Scientist: The target is a bacterial OmpR/PhoB-type domain-containing protein, with this sequence: MSMKDMDYQLHGFMIGKEIHFDIDNGRIYRLPASGTERSFIFGSIFFNGTMLQLFIYLLLHARHKKVTKDELLKNVWEENNLIPSTQRLWQVLNNLNKKLHLLGLPGDFILNMKGSGYIINYVDVTPIYYRISDLSLTSGREKE

The starting minibinder is: QDLLVELIDASDGFEIRVRDDDGVYPAQKVKNPEIIRALRRAQEELRSLLERLRRSPGVVSREAVEDLNRAIDLLDRAIEALARRQ

This is the structural model for those sequences.
């Protein structure tokens, strides 16, 4: 039995209590959830095509085990009809890390285990799923 | 386009920091009209996010909605205060 039999679609991730990754919009938000009446922080960070796919792949596959450089080049570049390159992977990872740091995530959120691969070095990462039937009914059935 | 807004309602006025795609704008380098535009953009993005979260059952909590609304209200107060200082 597979996830398709349950008819769910990945919508995004919550990272800690304040970070919401919205895959459909290719954006990651730092939500104003500090709860004070006198201050807030809000962030809205855009991920472009390859950076978005790289981050999705890492969040799906690198939370409990490492993923290798060759695995990233295959699944993020080759499977998307892009020319794989170690230099491009490093450039995209560097830019991704800068964006994550801007949102307040630690510098080692994506940990490079030199010579061995990459792992998400953060425990509070929660995938968010929708039932597909709920999405298809939004225009006609939202009254409950 | 990337946006980060930090806003603090301090006793001597609002403390505001804005960053975008081109890097960091220290508060002393951002003029009031540019600050007001950034605050209005943040407000628009918060309202849009709130609507998307309401369409996403199981993601939106009452507390999250309240936090987003409080941020929108604080942005309104900051925009009004900045506009009065012309």
């Amino acid at each position: 039995m597979s996830m398709k039999d349950m008819d769910y679609q990945l919508h995004g991730f919550m990272i800690g209590k304040e970070i919401h990754f919205d895959i459909d919009n290719g954006r990651i938000y730092r939500l104003p959830a500090s709860g004070t009446e006198r201050s807030f922080i809000f962030g809205s960070i855009f991920f472009n095509g390859t950076m978005l796919q790289l981050f999705i792949y890492l969040l799906l596959h690198a939370r409990h085990k490492k993923v290798t450089k060759d695995e990233l080049l295959k699944n993020v570049w080759e499977e998307n009809n892009l020319i794989p390159s170690t230099q491009r992977l490093w450039q995209v990872l560097n830019n991704l890390n800068k964006k994550l740091h801007l949102l307040g995530l630690p510098g080692d959120f994506i940990l490079n285990m030199k010579g061995s691969g990459y792992i998400i070095n953060y425990v509070d990462v929660t995938p968010i799923y929708y039932r597909i039937s709920d999405l298809s009914l939004t225009s006609g059935r939202e009254k409950e | 386009q990337d946006l980060l807004v930090e806003l603090i309602d301090a006793s001597d006025g609002f403390e505001i920091r804005v960053r975008d795609d081109d890097g960091v704008y220290p508060a002393q380098k951002v003029k009031n009209p540019e600050i007001i535009r950034a605050l209005r953009r943040a407000q628009e993005e918060l309202r849009s996010l709130l609507e998307r979260l309401r369409r996403s059952p199981g993601v939106v909590s009452r507390e999250a909605v309240e936090d987003l609304n409080r941020a929108i209200d604080l942005l309104d107060r900051a925009i009004e205060a900045l506009a009065r200082r012309q």

Colleague: The structures and binding effects here, however plausible, are computed rather than measured.

Scientist: What happens with Gln1Val and Val59Tyr in the binder?

Colleague: Predicted affinity falls. Binder residue 1 keeps its backbone hydrogen bond to target Arg27. In a binder loop, Val59 rests against target Ile128, whereas tyrosine only grazes Ile128 and Tyr130. The ring may fit poorly, though either edit could be responsible. The starting design remains the reference.

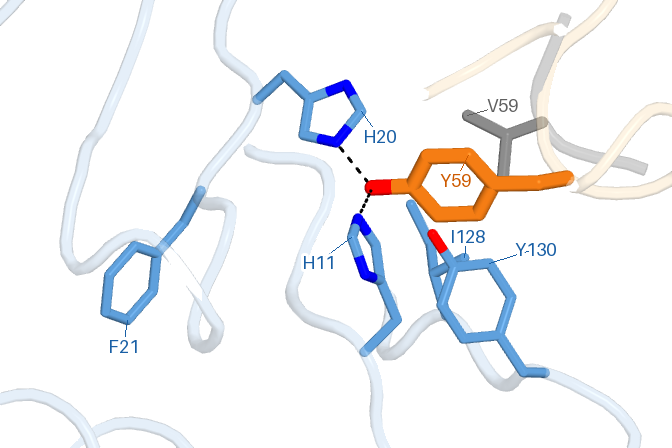
Val59Tyr near target Ile128 and Tyr130, with the old side chain gray, the new one orange and target residues blue. The close-ups each come from a single predicted structure, whose polar contacts are dashed; the description keeps to bonds found in a majority of the models.

Scientist: And Arg77Lys, in the binder's second helix?

Colleague: Predicted affinity falls sharply. Arginine just brushes target Glu37, and lysine finds no lasting partner. Binder Ile8 also leaves target Ser39, while the first helix gains some packing. These changes don't readily explain so large a loss.

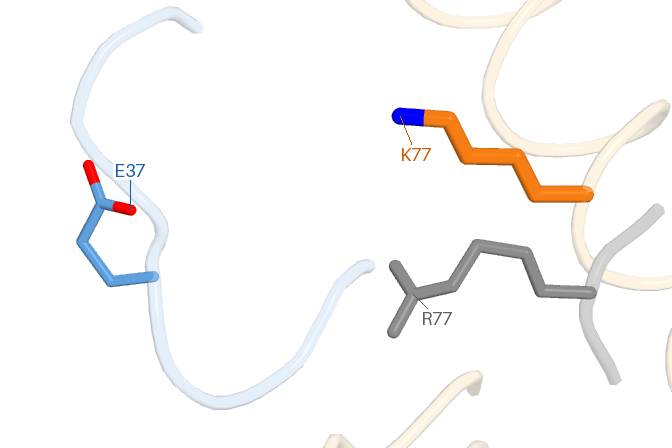
Arg77Lys near target Glu37.

Scientist: What about Ile8Lys, on the first strand?

Colleague: It brings a large rise in predicted affinity, and this mutant becomes the reference. Both side chains lie against target Ser39, so no new contact accounts for the gain. Lysine may simply suit polar surroundings better than isoleucine does.

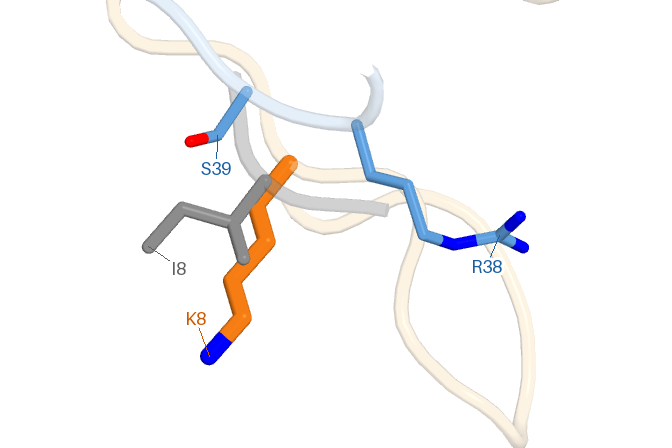
Ile8Lys beside target Arg38 and Ser39.

Scientist: How do Leu3Ser, Glu45Ile and Ala71Trp fare together?

Colleague: Predicted affinity falls steeply, and the mutant has no reliable placement on the target. In the reference, Leu3 pairs its backbone with target Ser44, and Glu45 forms a salt bridge with target Arg27 and a hydrogen bond to Ser44. Binder Ala71 nestles against target Pro32 and Phe40. Isoleucine cannot make glutamate's polar bonds, and tryptophan may be too bulky, but neither explanation is tested alone.

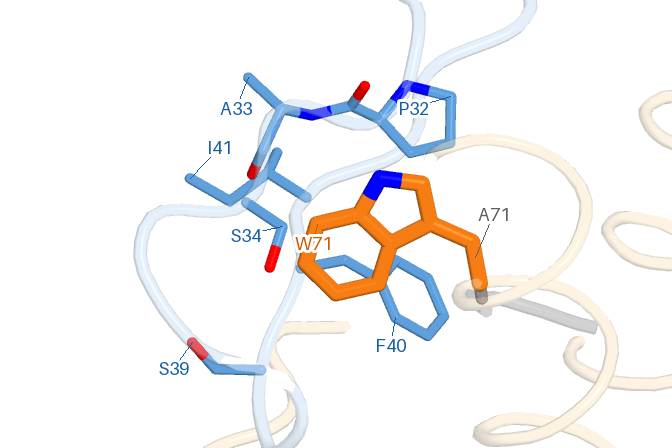
Ala71Trp, laid onto the reference pose, near target Pro32, Ser39 and Phe40.

Scientist: What does Arg52Phe do in the first helix?

Colleague: Predicted affinity holds about steady. Arginine's salt bridge to target Asp22 and hydrogen bond to Tyr29 give way to ring packing against target His11 and Tyr130, while binder Ser56 loses touch with Tyr130. The trade seems roughly even, and the reference keeps arginine.

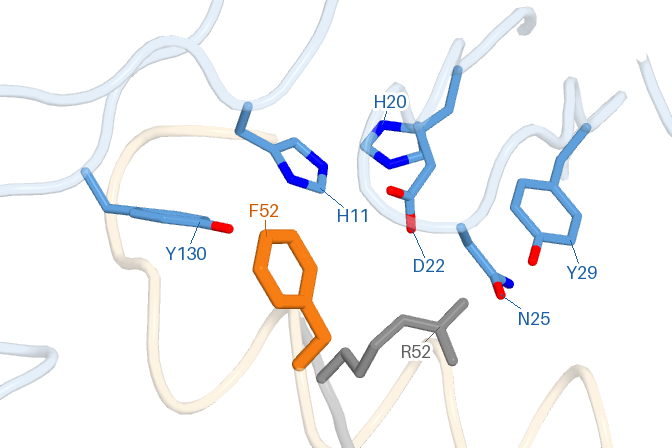
Arg52Phe among target His11, Asp22, Tyr29 and Tyr130.

Scientist: And Leu7Val, on the first strand?

Colleague: There is little change in predicted affinity. Like leucine, valine pairs its backbone with target Phe40 and packs against that residue, so the smaller side chain appears sufficient. The reference retains Leu7.

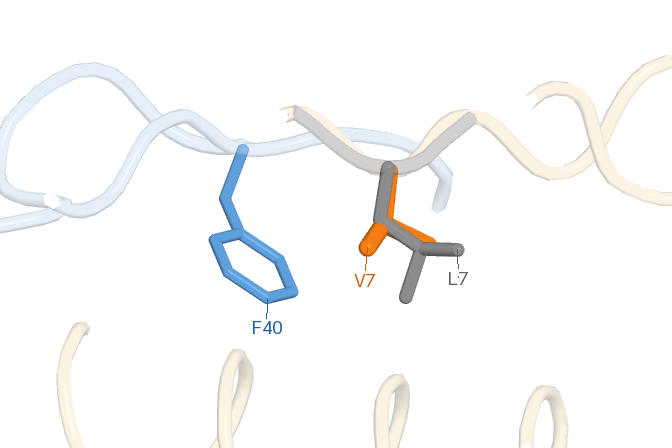
Leu7Val beside target Phe40.

Scientist: Suppose Leu7Lys, Lys8Ile and Glu45Ala come together?

Colleague: Predicted affinity falls a long way. Lys7 keeps the Phe40 contacts and adds a hydrogen bond to the backbone of target Glu37, but Ile8 only skims target Arg38 and Ser39. Ala45 gives up glutamate's contacts with target Arg27, Phe42 and Ser44, and the binder shifts. Undoing the favorable Ile8Lys edit probably contributes, though its share is unknown.

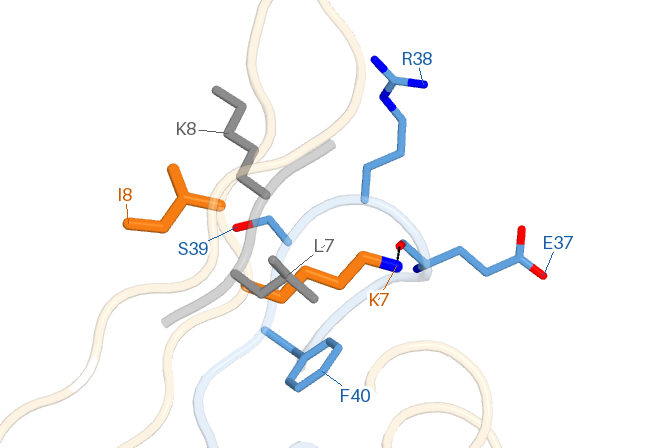
Leu7Lys and Lys8Ile along target Glu37, Arg38, Ser39 and Phe40.

Scientist: What about Glu6Pro with Ala71Gln?

Colleague: The pair makes predicted affinity fall. Proline still touches target Ile41, while Gln71 trades alanine's packing on target Pro32 and Phe40 for hydrogen bonds to His20 and the Pro32 backbone. The binder moves, and its residues 1 and 9 lose backbone hydrogen bonds to target Arg27 and Arg38. Proline could distort the strand, or glutamine could crowd the helix out of place.

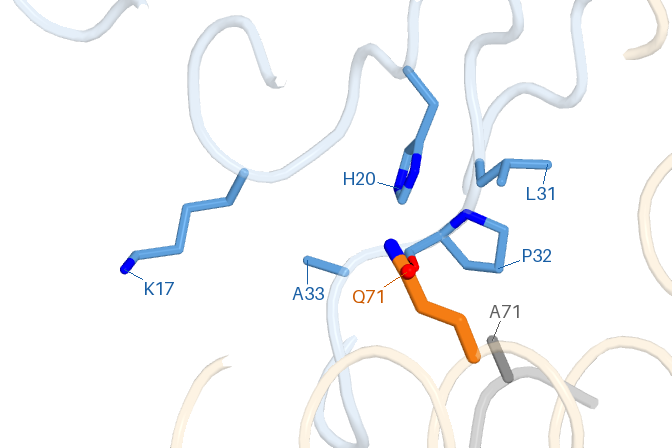
Ala71Gln near target His20 and Pro32, with the old binder laid onto the new pose.

Scientist: How about Leu4Ile and Arg19Gln, one on each strand?

Colleague: Predicted affinity rises, making this mutant the reference. Leu4 has only glancing contacts, whereas Ile4 settles against target Leu102. Binder residue 19 just brushes Leu102 in either form. Isoleucine favors strands and suits a hydrophobic neighbor, so it is a plausible contributor, but removing arginine's charge could matter too.

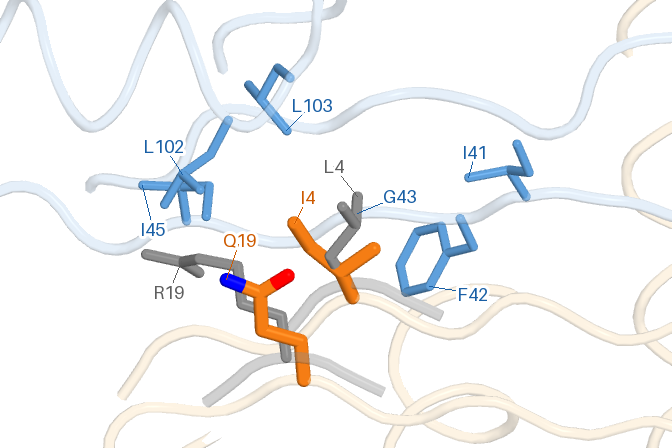
Leu4Ile and Arg19Gln near target Ile41, Ile45 and Leu102.

Scientist: What comes of Ala42Phe, in the first helix?

Colleague: A fall in predicted affinity. Alanine sits against the target's Phe42, and the new ring also reaches target Tyr29 and Gly43. The binder shifts, however, losing Gln1's hydrogen bond to target Arg27 and Lys8's contact with target Ser39. The extra bulk seems to gain packing at the expense of the overall fit.

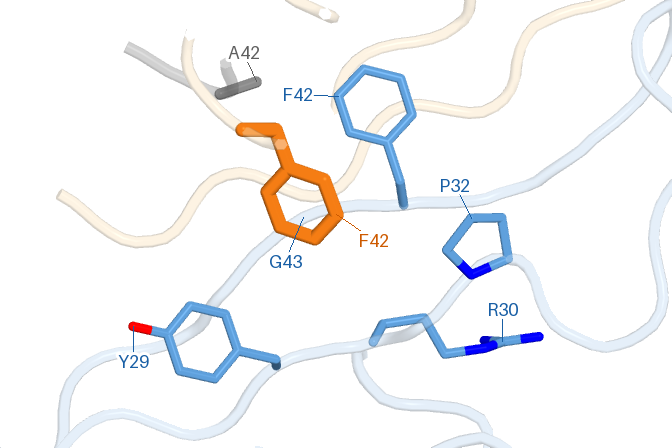
Binder edit Ala42Phe near target Tyr29, Phe42 and Gly43.

Scientist: And Leu7Ile?

Colleague: Here predicted affinity falls markedly. The backbone pairing and packing with target Phe40 persist, although binder Asp67 loses its hydrogen bond to the backbone of target Ser34. The local contacts don't explain the drop. Nor does branching near the backbone, since valine shares that feature and is tolerated in an earlier reference.

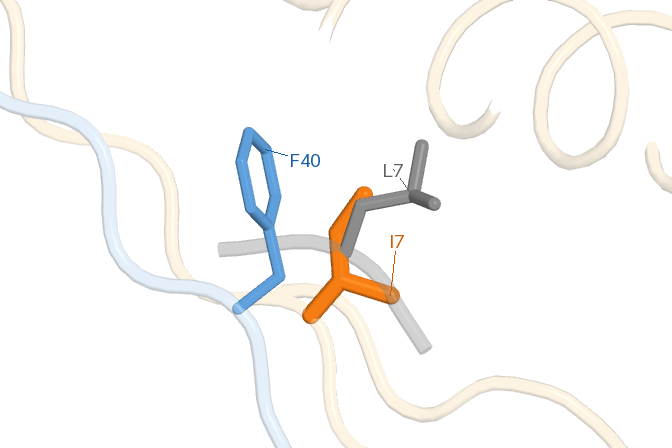
Leu7Ile beside target Phe40.

Scientist: What about its neighbor, with Glu6Ile?

Colleague: Predicted affinity falls. Either side chain lies against target Ile41, and binder Asp67 gains a contact with target Ala33, so the contacts offer no clear cause. Glutamate's charge may be useful at this position.

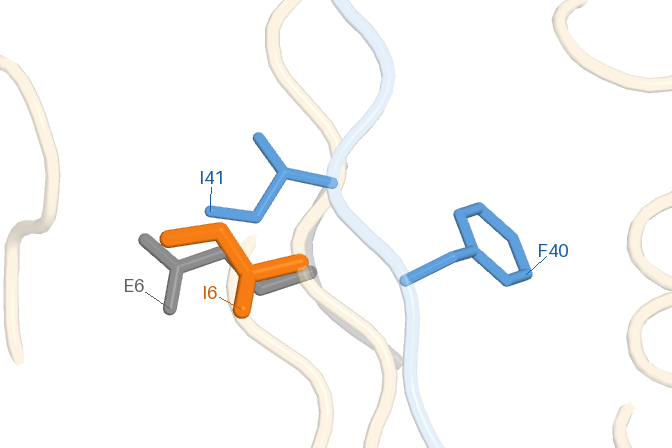
Glu6Ile near target Phe40 and Ile41.

Scientist: How does the binder respond to Ile4Tyr with Ala42Ser?

Colleague: With a steep fall in predicted affinity. Tyr4 adds target Ile41 to the Leu102 contact, and Ser42 still meets the target's Phe42. But the binder is displaced: its Lys8 leaves target Ser39, and its Glu45 comes off target Phe42. Either the bulky tyrosine or a polar hydroxyl beside the target's ring could be the cause.

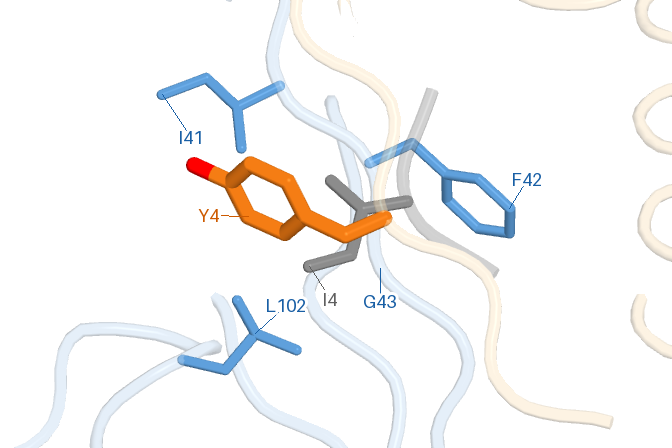
Ile4Tyr near target Ile41, Phe42 and Leu102.

Scientist: What about Glu45Gln, Val59Ile and Asp67Asn?

Colleague: Predicted affinity falls, although each edit is chemically modest. Gln45 keeps the hydrogen bond to target Ser44 but stops packing on Phe42. Binder residue 59 moves from target Ile128 to Tyr8, and binder residue 67 leaves target Ser34 for Leu31 and the Lys17 backbone. The whole binder is repositioned, perhaps because two negative charges are gone, but no edit can be singled out.

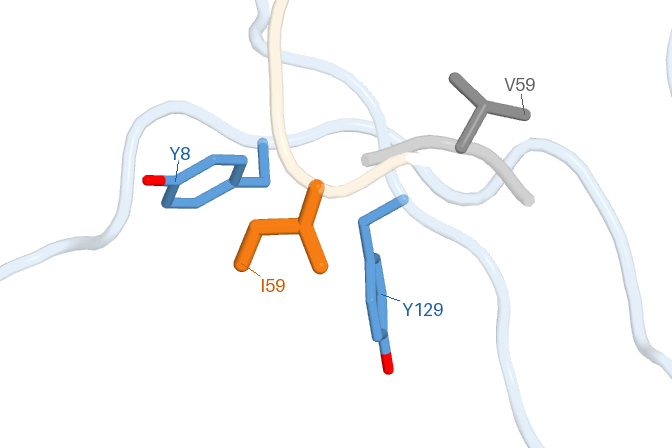
Val59Ile near target Tyr8 and Tyr129, with the old binder laid onto the new pose.

Scientist: And Val5Met, on the first strand?

Colleague: The fall in predicted affinity is large. The backbone pairing with target Phe42 survives, while binder Leu74 loses contact with target Arg38. That alone says little, but long, flexible methionine may support the strand less well than compact valine.

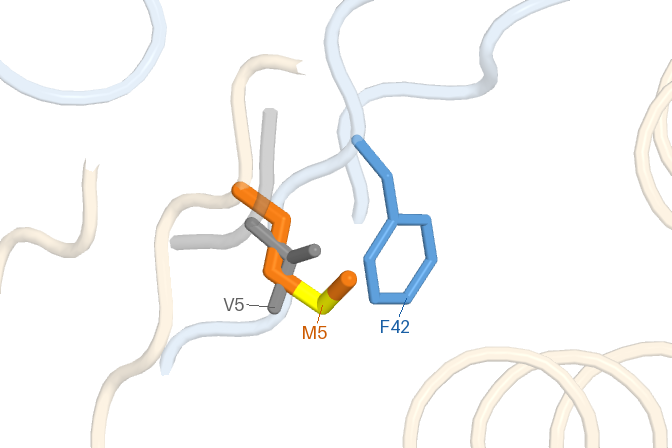
Val5Met beside target Phe42.

Scientist: What happens with Ala10Glu, Arg52Phe and Leu53Tyr?

Colleague: Predicted affinity rises, and all three edits enter the reference. In the first helix, Phe52 exchanges the salt bridge to target Asp22 for packing on His11 and His20. Where Leu53 only grazes target His20, tyrosine hydrogen-bonds to it and packs against both His20 and Leu31. Glu10, in a loop, brushes target Arg38, where alanine has no lasting contact. Since Arg52Phe alone changes little in an earlier reference, the gain probably needs one or both of the other edits. Tyrosine's ring and hydroxyl look well suited to histidine.

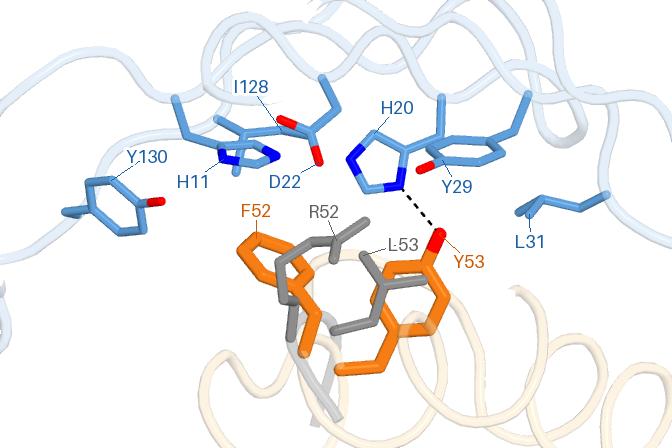
Arg52Phe and Leu53Tyr near target His11, His20, Asp22 and Leu31.

Scientist: And Lys8Arg with Val59Thr?

Colleague: Predicted affinity is essentially unchanged, so the reference stands. Arginine preserves lysine's charge and its contact with target Ser39. Threonine, shaped much like valine, still rests against target Met14 and Ile128, which binder Phe52 now touches as well.

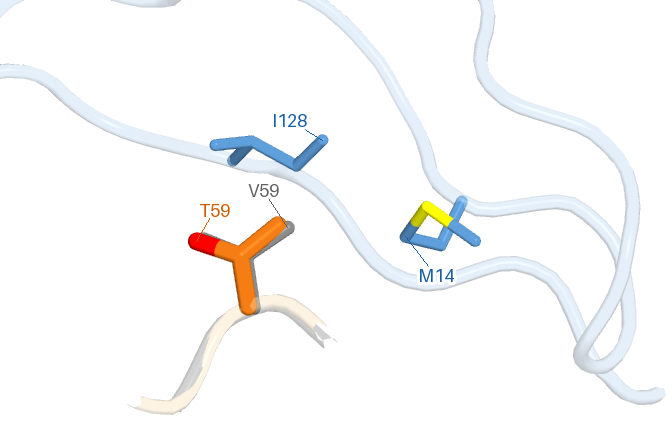
Val59Thr beside target Met14 and Ile128.

Scientist: Which design comes out best overall?

Colleague: The one carrying Leu4Ile, Ile8Lys, Ala10Glu, Arg19Gln, Arg52Phe and Leu53Tyr. Its predicted affinity is far above the starting design's, and its interface is modelled with confidence. The sequence is: QDLIVELKDESDGFEIRVQDDDGVYPAQKVKNPEIIRALRRAQEELRSLLEFYRRSPGVVSREAVEDLNRAIDLLDRAIEALARRQ

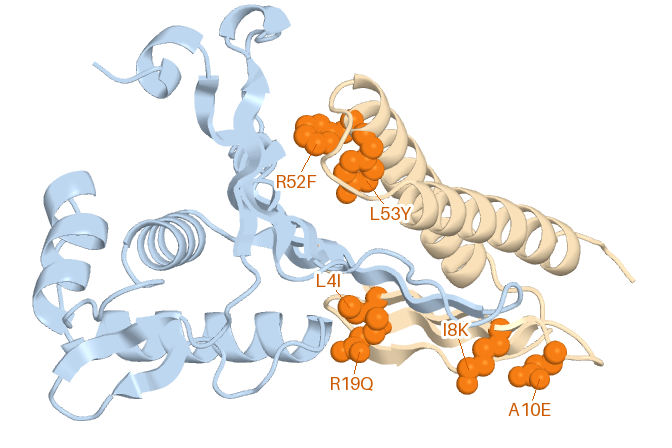
The final complex, with the target pale blue, the binder pale orange and side chains that differ from the start as orange spheres.

Scientist: So what does this target want from a binder?

Colleague: The predictions favor a strand whose residues 3, 5, 7 and 9 pair with the backbone of target Ser44, Phe42, Phe40 and Arg38. Along that strand they favor valine at 5, glutamate at 6, leucine or valine at 7, and lysine or perhaps arginine at 8. Isoleucine at 4 fits the nearby hydrophobic surface. Methionine at 5 and isoleucine at 6, 7 or 8 are best avoided.

On the helices, they favor small alanines at 42 and 71, against target Phe42 and Phe40 respectively, with leucines packing around them. Aromatic residues at 52 and 53 suit the patch around target His11 and His20, and a valine-sized residue at 59 suits target Met14 and Ile128. Arg77 is worth keeping despite its faint contact, as is Glu45, although the evidence for it comes only from combined edits. Avoid bulk at the snug positions, because new contacts that come with a displaced binder go with lower predicted affinity.